The target is a PqqD family protein from an unclassified Paenibacillus, and the sequence used here may be just one domain of it. The binding site is mostly helical, with a short strand alongside, and it mixes hydrophobic side chains with acidic ones.

Target sequence: MKNKINKHLIVYEEDEEIILLNLVDNKFFALDFISSIFWKQINLEKENKEIVDYISKQFEVTKEQVQKDLEIFLRDLKKSGVIITE

The binder is a nanobody of 124 residues, which starts as: QVQLVESGGGLVQAGGSLRLSCAASRRTFRAIVMAWFRQAPGKEREFVAKIYRAYGVTTYGDSVKGRFTISRDNAEYLVYLQMDSLKPEDTAVYYCAASNDFIALEEPEDYDYWGQGTQVTVSS

Folding the sequences together gives this model.
């Protein structure tokens, strides 16, 4: 299942940090270095398996661990209204 | 039950060093992120440092960057805060915290588990 990014976001990127502003509720939050990498992979419209493979190789972390972390990351984005499930 | 216990606080002279420890239960040590916060008298809790369980990633508050180092000992279920080049403004109660969330972990509200705190006092 692909998650759909809320089209009412403003995205600011500066160095190792990404700031997301949700225009619907005017809330923002910051993504640190590792969260920003997860975010960038999601924005490339990749399937979850492809994201897991990329991050697993880049950081030398097992695919099983990355899969669990990606699921939690996506859950957090849904809770904040950044992504929606259709 | 108590899931996080800080130790290692004390009195130290400015320019000195101190290492704080946070002992975690096995379950709590599996949290995605563990962190240190501090609270000076009359101030709100301030983010100090965090470490992700995986990825080799640490993040520091601006006021401590370059002077403090967070690390973890997985065999002993410990997280450390090595504090070097201490200043009087580092005086605070230091708290260990843990979260099972992944994003935006620099606010106290982002953390599920907290220790009781350990006092660090830096004299001039």
């Amino acid at each position: 299942m692909k998650n759909k990014i809320n089209k009412h976001l403003i995205v600011y990127e500066e160095d190792e940090e990404i700031i997301l502003l949700n225009l619907v509720d005017n809330k923002f939050f910051a993504l640190d270095f590792i969260s920003s990498i997860f975010w960038k992979q999601i924005n490339l419209e990749k399937e979850n398996k492809e994201i897991v493979d990329y991050i697993s190789k880049q950081f030398e972390v097992t695919k099983e661990q990355v899969q669990k972390d990606l699921e939690i990351f996506l859950r957090d984005l849904k809770k904040s209204g950044v992504i929606i499930t259709e | 039950q108590v899931q996080l216990v800080e130790s290692g606080g004390g009195l130290v002279q400015a320019g000195g060093s101190l290492r704080l420890s946070c002992a975690a239960s096995r379950r709590t040590f599996r949290a995605i992120v563990m962190a240190w916060f501090r609270q000076a008298p009359g101030k709100e809790r301030e983010f100090v440092a965090k470490i992700y369980r995986a990825y080799g990633v640490t993040t520091y508050g601006d006021s401590v960057k370059g002077r403090f180092t967070i690390s973890r000992d997985n065999a002993e279920y410990l997280v450390y805060l090595q504090m070097d080049s201490l200043k009087p403004e580092d005086t605070a109660v230091y708290y260990c915290a843990a979260s099972n969330d992944f994003i935006a972990l620099e606010e106290p509200e982002d953390y599920d588990y907290w220790g009781q705190g350990t006092q660090v006092t830096v004299s001039s």

Every structure and effect on binding described here is computed rather than measured. Residues are numbered sequentially along each chain, with no antibody numbering scheme. Each step changes the template, meaning the best design so far, and all changes are in the binder.

Problem: Where is Ala54→Asp + Tyr55→Met + Asp101→Lys predicted to stand against the template?

Solution: Far behind, with no reliable pose. In the template, CDR2's Tyr55 rests against the target's Ile34, Phe38, Phe59 and Val61 and hydrogen-bonds to its Asp69. Methionine offers neither ring nor hydroxyl. The new Asp54 may also be repelled by that aspartate, while CDR3's Asp101 gives up salt bridges to the target's Arg75 and Lys79.

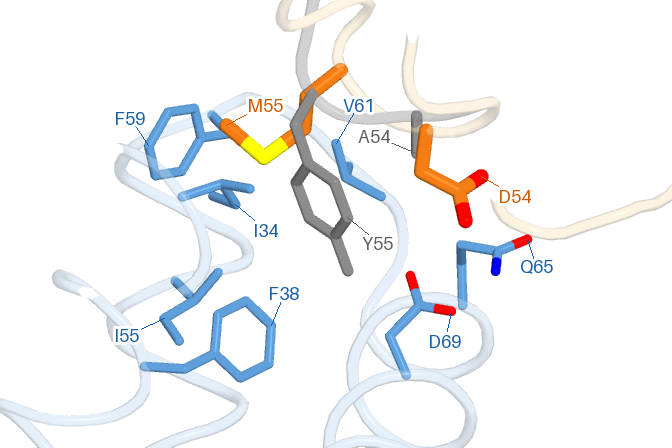
Tyr55→Met + Ala54→Asp laid onto the template's pose, with old side chains gray, new ones orange and target residues, including Ile34, Phe59 and Asp69, blue. Dashes in these pictures mark polar contacts in a single prediction; the description keeps to bonds found in a majority of the models.

Problem: Does Asp101→Asn + Phe102→Ser increase predicted binding, decrease it or leave it unchanged?

Solution: It decreases it sharply, and the binder finds no dependable placement. CDR3's Phe102 normally sits among the target's Ile34, Ser35, Phe38, Asp69 and Phe73. A small, polar serine would probably leave that space empty, and Asn101 lacks the charge for the old salt bridges.

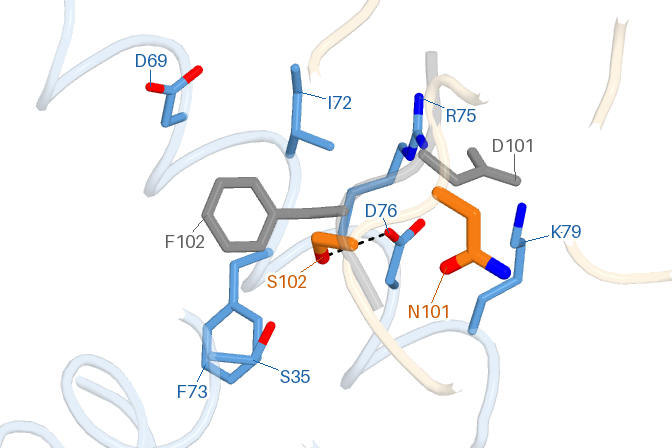
Phe102→Ser + Asp101→Asn near the target's Phe73, Arg75 and Lys79.

Problem: Put plainly, is Ile32→Asp + Arg53→Leu + Asn100→His expected to help or harm binding?

Solution: It harms, and the pose becomes uncertain. The binder's Ile32, in CDR1, leans on the target's Ile72, a greasy partner that should suit aspartate poorly. Leucine cannot keep Arg53's hydrogen bond to the target's Gln65. Asn100 only grazes the surface, so the histidine's role is unclear.

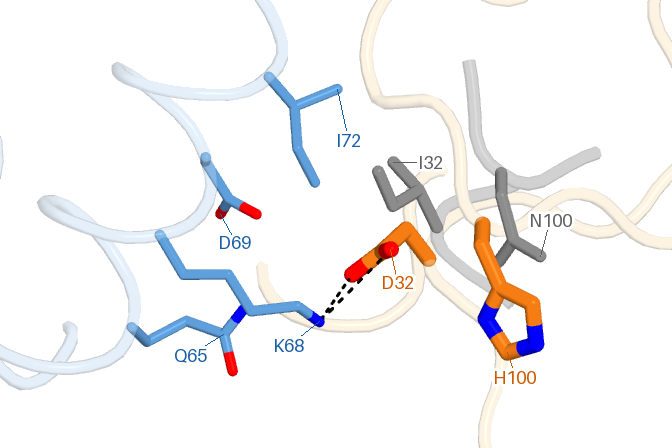
Ile32→Asp + Asn100→His beside the target's Asp69 and Ile72.

Problem: Can Lys50→Asn + Val57→Ala be regarded as beneficial for modelled binding?

Solution: No, it is strongly detrimental and leaves no trustworthy pose. Lys50 forms a salt bridge with the target's Asp32, and Val57 covers the neighbouring Phe33 and Ile34. Both CDR2 replacements are shorter, so this patch probably loses a charge partner and hydrophobic cover together.

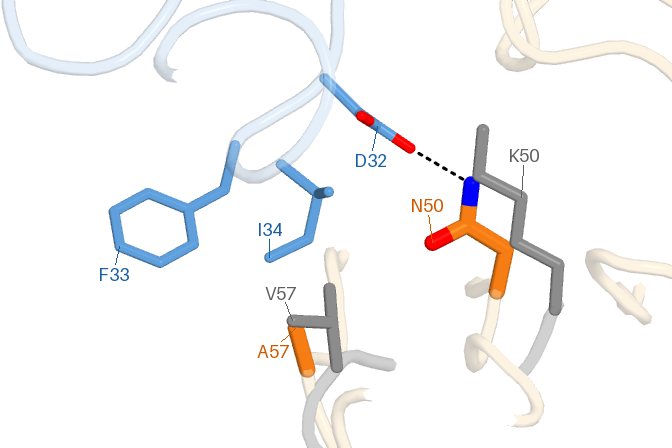
Val57→Ala + Lys50→Asn by the target's Asp32, Phe33 and Ile34.

Problem: Is binding predicted to get worse or better with Val33→Thr + Tyr52→Arg + Asp101→Arg?

Solution: Better, and this becomes the template. Where Tyr52 hydrogen-bonded to the target's Asp32, arginine forms a salt bridge, stays against Ile34 and adds a hydrogen bond to Ser35. Arg101 gives up the salt bridges to the target's Arg75 and Lys79, but it also removes a negative charge from beside Asp76. The binder's Ala104 now meets the target's Phe29, while position 33 makes no steady contact either way. A better charge match is a plausible explanation, though no single change can take the credit.

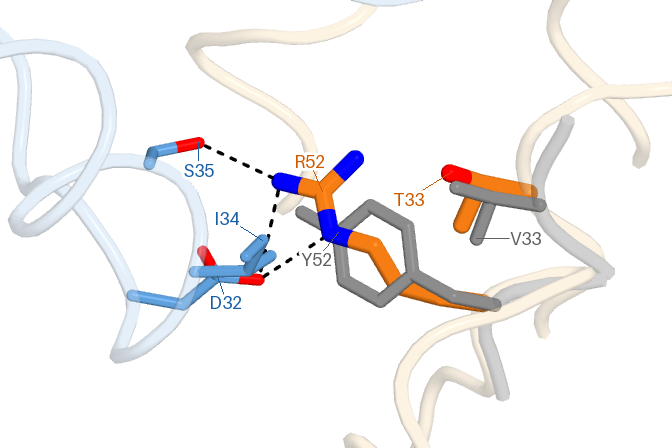
Tyr52→Arg + Val33→Thr with the target's Asp32, Ile34 and Ser35.

Problem: How does Arg53→Gly + Val57→Ala + Phe102→Tyr compare with the template in predicted binding?

Solution: It falls far behind, without a settled pose. Arg53 now only brushes the target, but glycine could loosen CDR2. Alanine again trims the side chain covering the target's Phe33 and Ile34, and tyrosine brings a hydroxyl into Phe102's largely hydrophobic surroundings. Any of these could contribute.

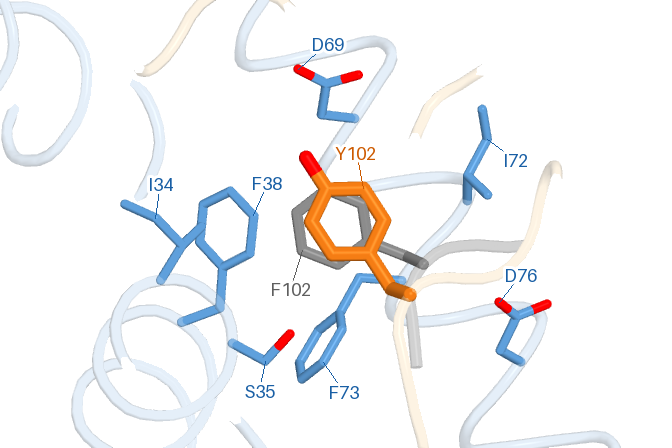
Phe102→Tyr among the target's Ile34, Phe38 and Phe73.

Problem: How should we classify the computed effect of Arg52→Lys + Tyr55→His + Phe102→Leu on binding?

Solution: As a large decrease, with no credible docking. The changes look conservative, yet each removes something. Lysine lacks the branched head with which Arg52 engages the target's Asp32 and Ser35, histidine may fall short of Asp69, and leucine has less surface to offer Phe38 and Phe73.

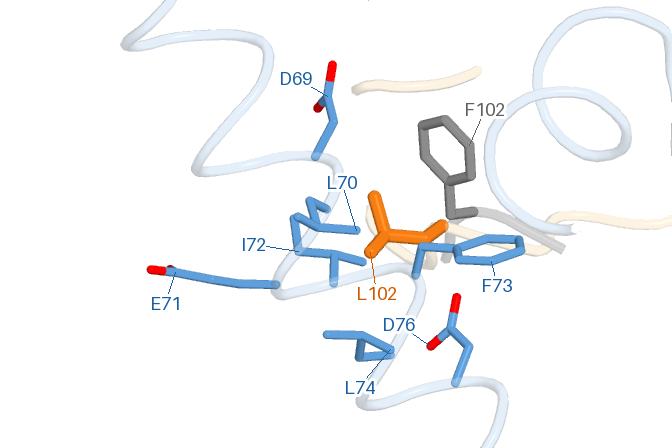
Phe102→Leu laid onto the template's pose near the target's Asp69, Ile72 and Phe73.

Problem: Does Thr59→Leu + Phe102→Val help or harm predicted binding?

Solution: It harms badly, and no clear pose emerges. CDR2's Thr59 hardly reaches the target's Asp32, so the lost ring at 102 is the likelier cause. Valine is hydrophobic, but probably too short to fill the same space.

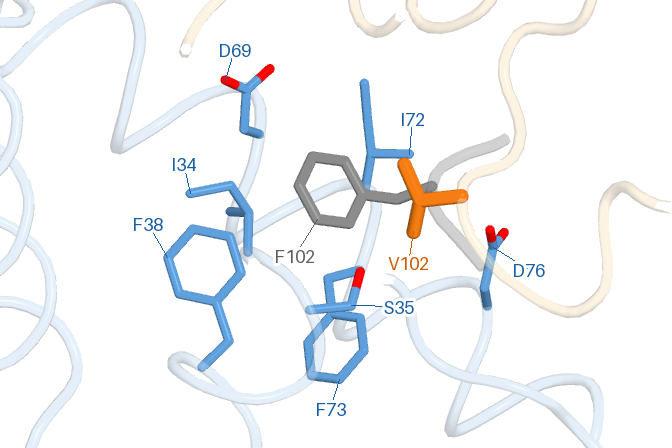
Phe102→Val facing the target's Ile34, Phe38 and Phe73.

Problem: Is Arg101→Pro + Ile103→Ser expected to benefit engagement of the target?

Solution: No, it is very detrimental. CDR3's Ile103 nestles against the target's Leu31, Phe73, Asp76 and Leu77, and its backbone hydrogen-bonds to Asp76. Serine loses these contacts and meets only Phe29, which the binder's Ala104 no longer touches. Proline skims the target much as arginine did, but may constrain the loop.

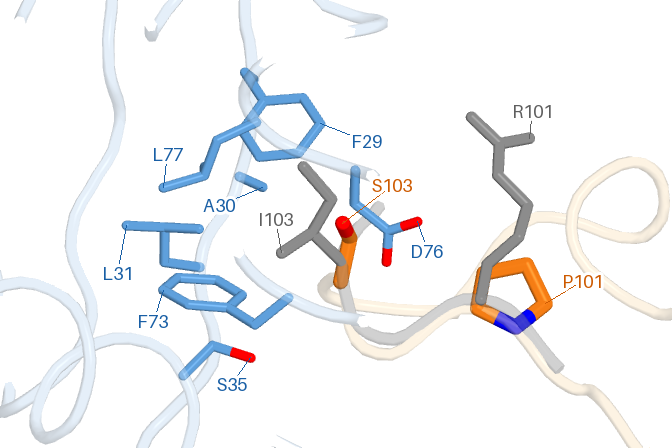
Ile103→Ser + Arg101→Pro near the target's Phe29, Leu31 and Asp76.

Problem: With Arg52→Ser + Arg101→Ser + Ile103→Leu, does modelled binding get worse or better?

Solution: Much worse. Ser52 has no lasting contact, so the arginine's links to the target's Asp32, Ile34 and Ser35 vanish. Leu103 touches Phe29 and Asp76 on the target but loses Leu31, Phe73, Leu77 and the backbone hydrogen bond. The binder's Phe102 also slips off Ile34. New contacts, from Ser101 to the target's Asp76 and Leu105 to its Ala30, apparently cannot compensate.

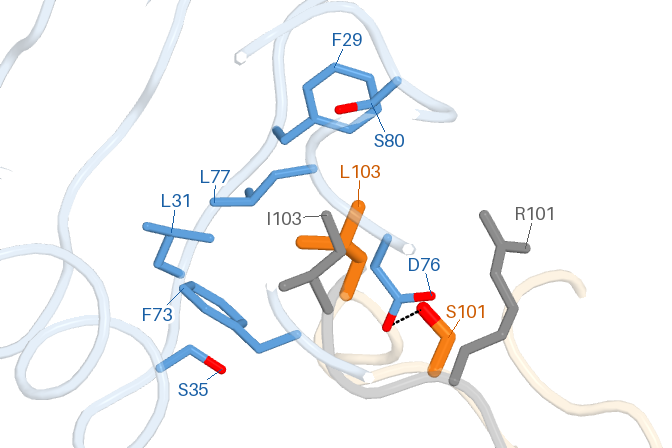
Ile103→Leu + Arg101→Ser beside the target's Phe29, Phe73 and Asp76.

Problem: Where does the prediction place Arg101→Lys + Phe102→Trp + Ile103→Val relative to the template?

Solution: Behind it. Lys101 remains peripheral, and tryptophan keeps most of the phenylalanine's neighbours while hydrogen-bonding to the target's Ser35. Valine holds the backbone bond to Asp76 but misses Leu31 and Leu77. Over in CDR2, Lys50 loses its salt bridge and Arg52 leaves the target's Ile34, perhaps because the larger ring shifts the binder.

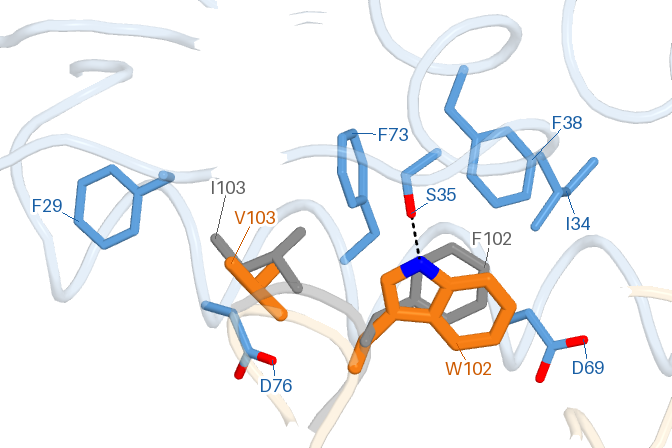
Phe102→Trp + Ile103→Val with the target's Ser35, Phe38 and Phe73.

Problem: Is binding expected to increase, decrease or hold with Val57→Leu + Phe102→Thr + Ile103→Met?

Solution: It decreases steeply, and the complex has no convincing arrangement. Threonine cannot reproduce the ring's broad contact with the target's Phe38 and Phe73. Leucine and methionine stay hydrophobic, but their different shapes may fit less well where Val57 and Ile103 sat.

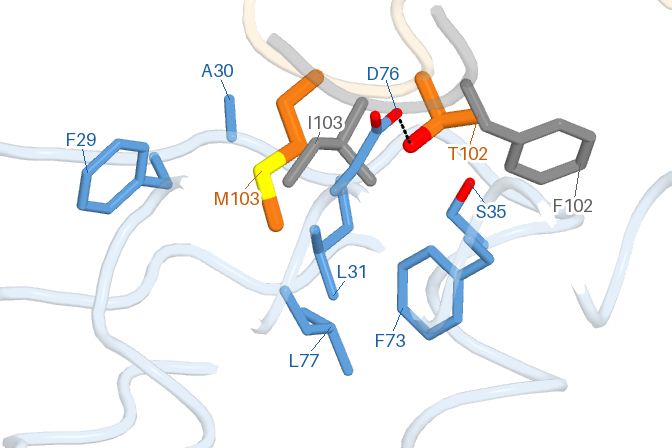
Phe102→Thr + Ile103→Met near the target's Leu31, Phe73 and Leu77.

Problem: In plain terms, does Tyr55→Lys + Val57→Phe + Arg101→Gln help or harm computed binding?

Solution: It harms greatly, leaving the pose unresolved. Lysine could in principle pair with the target's Asp69, but it would bring a charge among Ile34, Phe59 and Val61. Phenylalanine may crowd the space Val57 occupies, whereas Arg101 has little contact to lose.

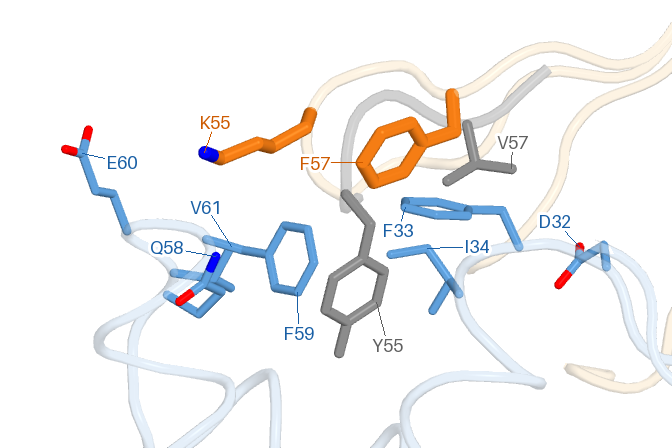
Tyr55→Lys + Val57→Phe by the target's Phe33, Ile34 and Phe59.

Problem: Does the prediction count Tyr55→Arg + Arg101→Asn + Phe102→Leu as beneficial?

Solution: No, it is highly detrimental, and no firm pose results. Tyr55 and Phe102 both touch the target's Ile34 and Asp69, so replacing them together probably hollows out the middle of the interface. Asn101 changes a position at its fringe.

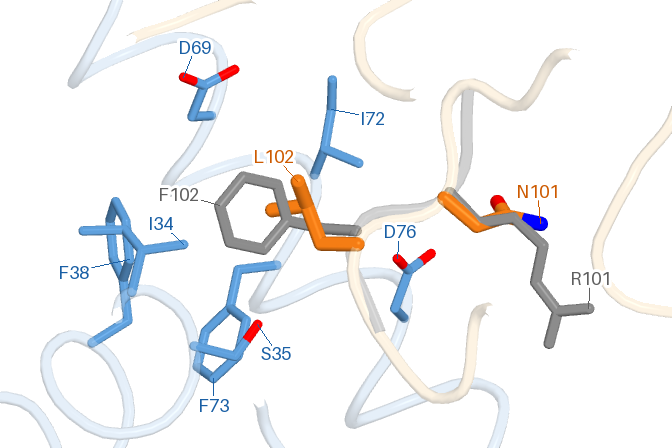
Phe102→Leu + Arg101→Asn laid onto the template's pose near the target's Ile34, Phe38 and Asp76.

Problem: Should we expect worse or better binding from Ala54→Ser + Phe102→Tyr + Ile103→Ser?

Solution: Worse. Tyrosine keeps the phenylalanine's packing partners and adds the target's Ile72. Ser103 hydrogen-bonds to Asp76 but gives up Leu31, Phe73 and Leu77, and Ser54 loses the alanine's contact with Val61. Lost hydrophobic contact may explain the drop. It is milder than in the earlier steps with Tyr102 or Ser103, so their effects seem to depend on the accompanying changes.

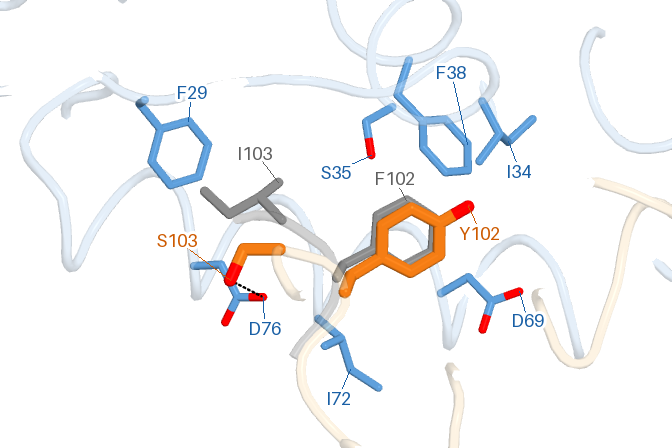
Phe102→Tyr + Ile103→Ser with the target's Phe29, Phe38 and Asp76.

Problem: Is Ile32→Leu + Arg101→Tyr + Phe102→Tyr predicted to be ahead of the template, behind it or level?

Solution: Far behind. The binder's Leu32 still meets the target's Ile72, and Tyr101 only skims Arg75 and Asp76. This time Tyr102 loses the target's Ile34 and Ser35, and neighbouring Ile103 loses its backbone hydrogen bond to Asp76. Together, these losses suggest that CDR3 sits less snugly.

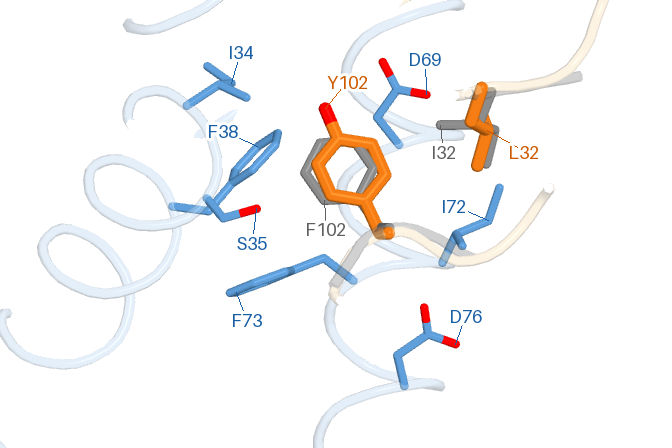
Phe102→Tyr + Ile32→Leu near the target's Ile34, Ser35 and Ile72.

Problem: What class of effect does Ala54→Pro + Tyr55→Arg + Ile103→Leu have on modelled binding?

Solution: A large decrease, with no reliable placement. Arginine again replaces the ring that lies against the target's Phe59 and Val61, and proline may distort CDR2 right beside it. Leu103 has already appeared in a variant that lost contact with the target's Leu31 and Leu77, so both loops may suffer.

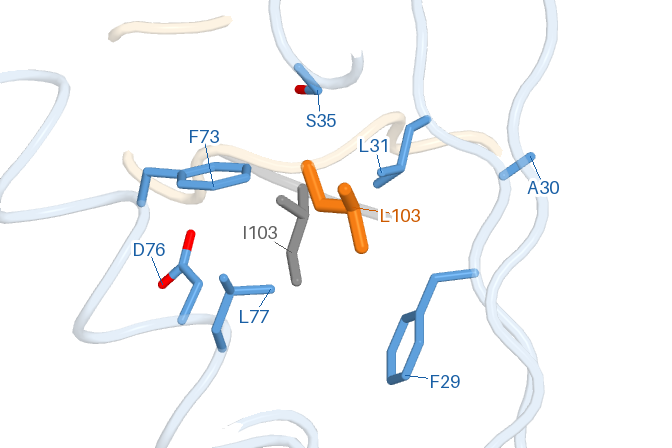
Ile103→Leu laid onto the template's pose beside the target's Leu31, Phe73 and Leu77.

Problem: Simply put, is Ala54→Val + Glu106→Ile + Pro108→Glu predicted to help or harm binding?

Solution: It helps, and the variant becomes the template. Val54 keeps the alanine's contact with the target's Val61 and extends to Gln65. In CDR3, Glu106 had no steady partner, whereas isoleucine lies against the target's Ala30. The binder's Ala104 also gains a backbone-to-backbone hydrogen bond with that strand residue, and position 108 stays clear of the target. The gain plausibly comes from adding hydrophobic surface around an intact core.

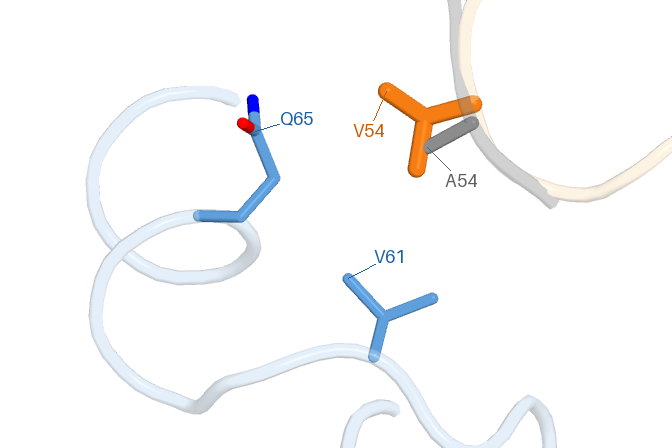
Ala54→Val next to the target's Val61 and Gln65.

Problem: Can Asn100→Asp + Leu105→Gly be considered beneficial for predicted binding?

Solution: Yes, and both changes are carried forward. Asp100 only grazes the target's Ile72, and Gly105 just reaches Ala30 where leucine had no steady contact. Elsewhere, Lys50 gains packing against the target's Asp32, Phe102 against Ile72 and Ile103 against Phe29. Ile103 loses Leu77, however, and Ala104 loses its new backbone bond. Glycine may let CDR3 settle differently, but the contacts do not clearly explain the gain.

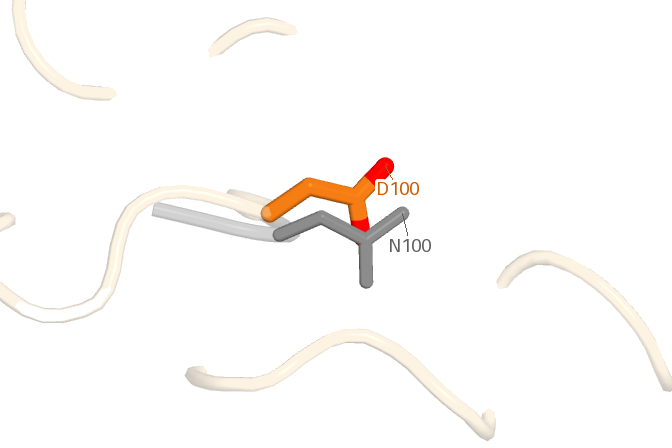
Asn100→Asp, with no target residue close enough to be drawn.

The best design overall carries Val33→Thr + Tyr52→Arg + Ala54→Val + Asn100→Asp + Asp101→Arg + Leu105→Gly + Glu106→Ile + Pro108→Glu. It is predicted to bind far better than the starting nanobody, and its interface is modelled with confidence.

Final sequence: QVQLVESGGGLVQAGGSLRLSCAASRRTFRAITMAWFRQAPGKEREFVAKIRRVYGVTTYGDSVKGRFTISRDNAEYLVYLQMDSLKPEDTAVYYCAASDRFIAGIEEEDYDYWGQGTQVTVSS

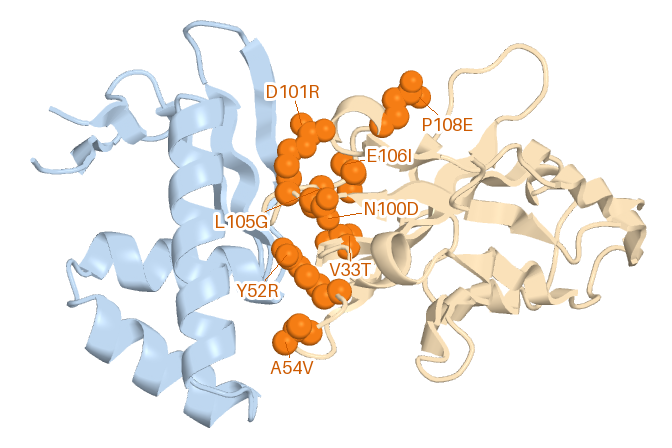
The final complex, with the target pale blue, the binder pale orange and side chains that differ from the start as orange spheres.

So what does this target want? The predictions favor a core of binder Tyr55, Phe102 and Ile103. Tyr55 supplies a ring for the target's Ile34, Phe59 and Val61, along with a hydrogen bond to Asp69. Phe102 fills the space by Phe38 and Phe73, Ile103 adds a branched hydrophobic side chain next door, and the backbone of both binds the target's Asp76.

Around that core, the predictions favor positive Lys50 and Arg52 facing the target's Asp32, and compact hydrophobic side chains at the edges: the binder's Ile32 against Ile72, Val54 against Val61, Val57 against Phe33 and Ile34, and Ile106 against Phe28 and Ala30. The binder's salt bridges from position 101 appear dispensable.

The predictions argue against shrinking the core side chains, putting charge in place of Tyr55 or trusting lookalike swaps. Every variant that altered binder position 55, 57, 102 or 103 fared worse, although each carried other changes too. The better predicted designs leave those positions alone and refine the charge and packing around them.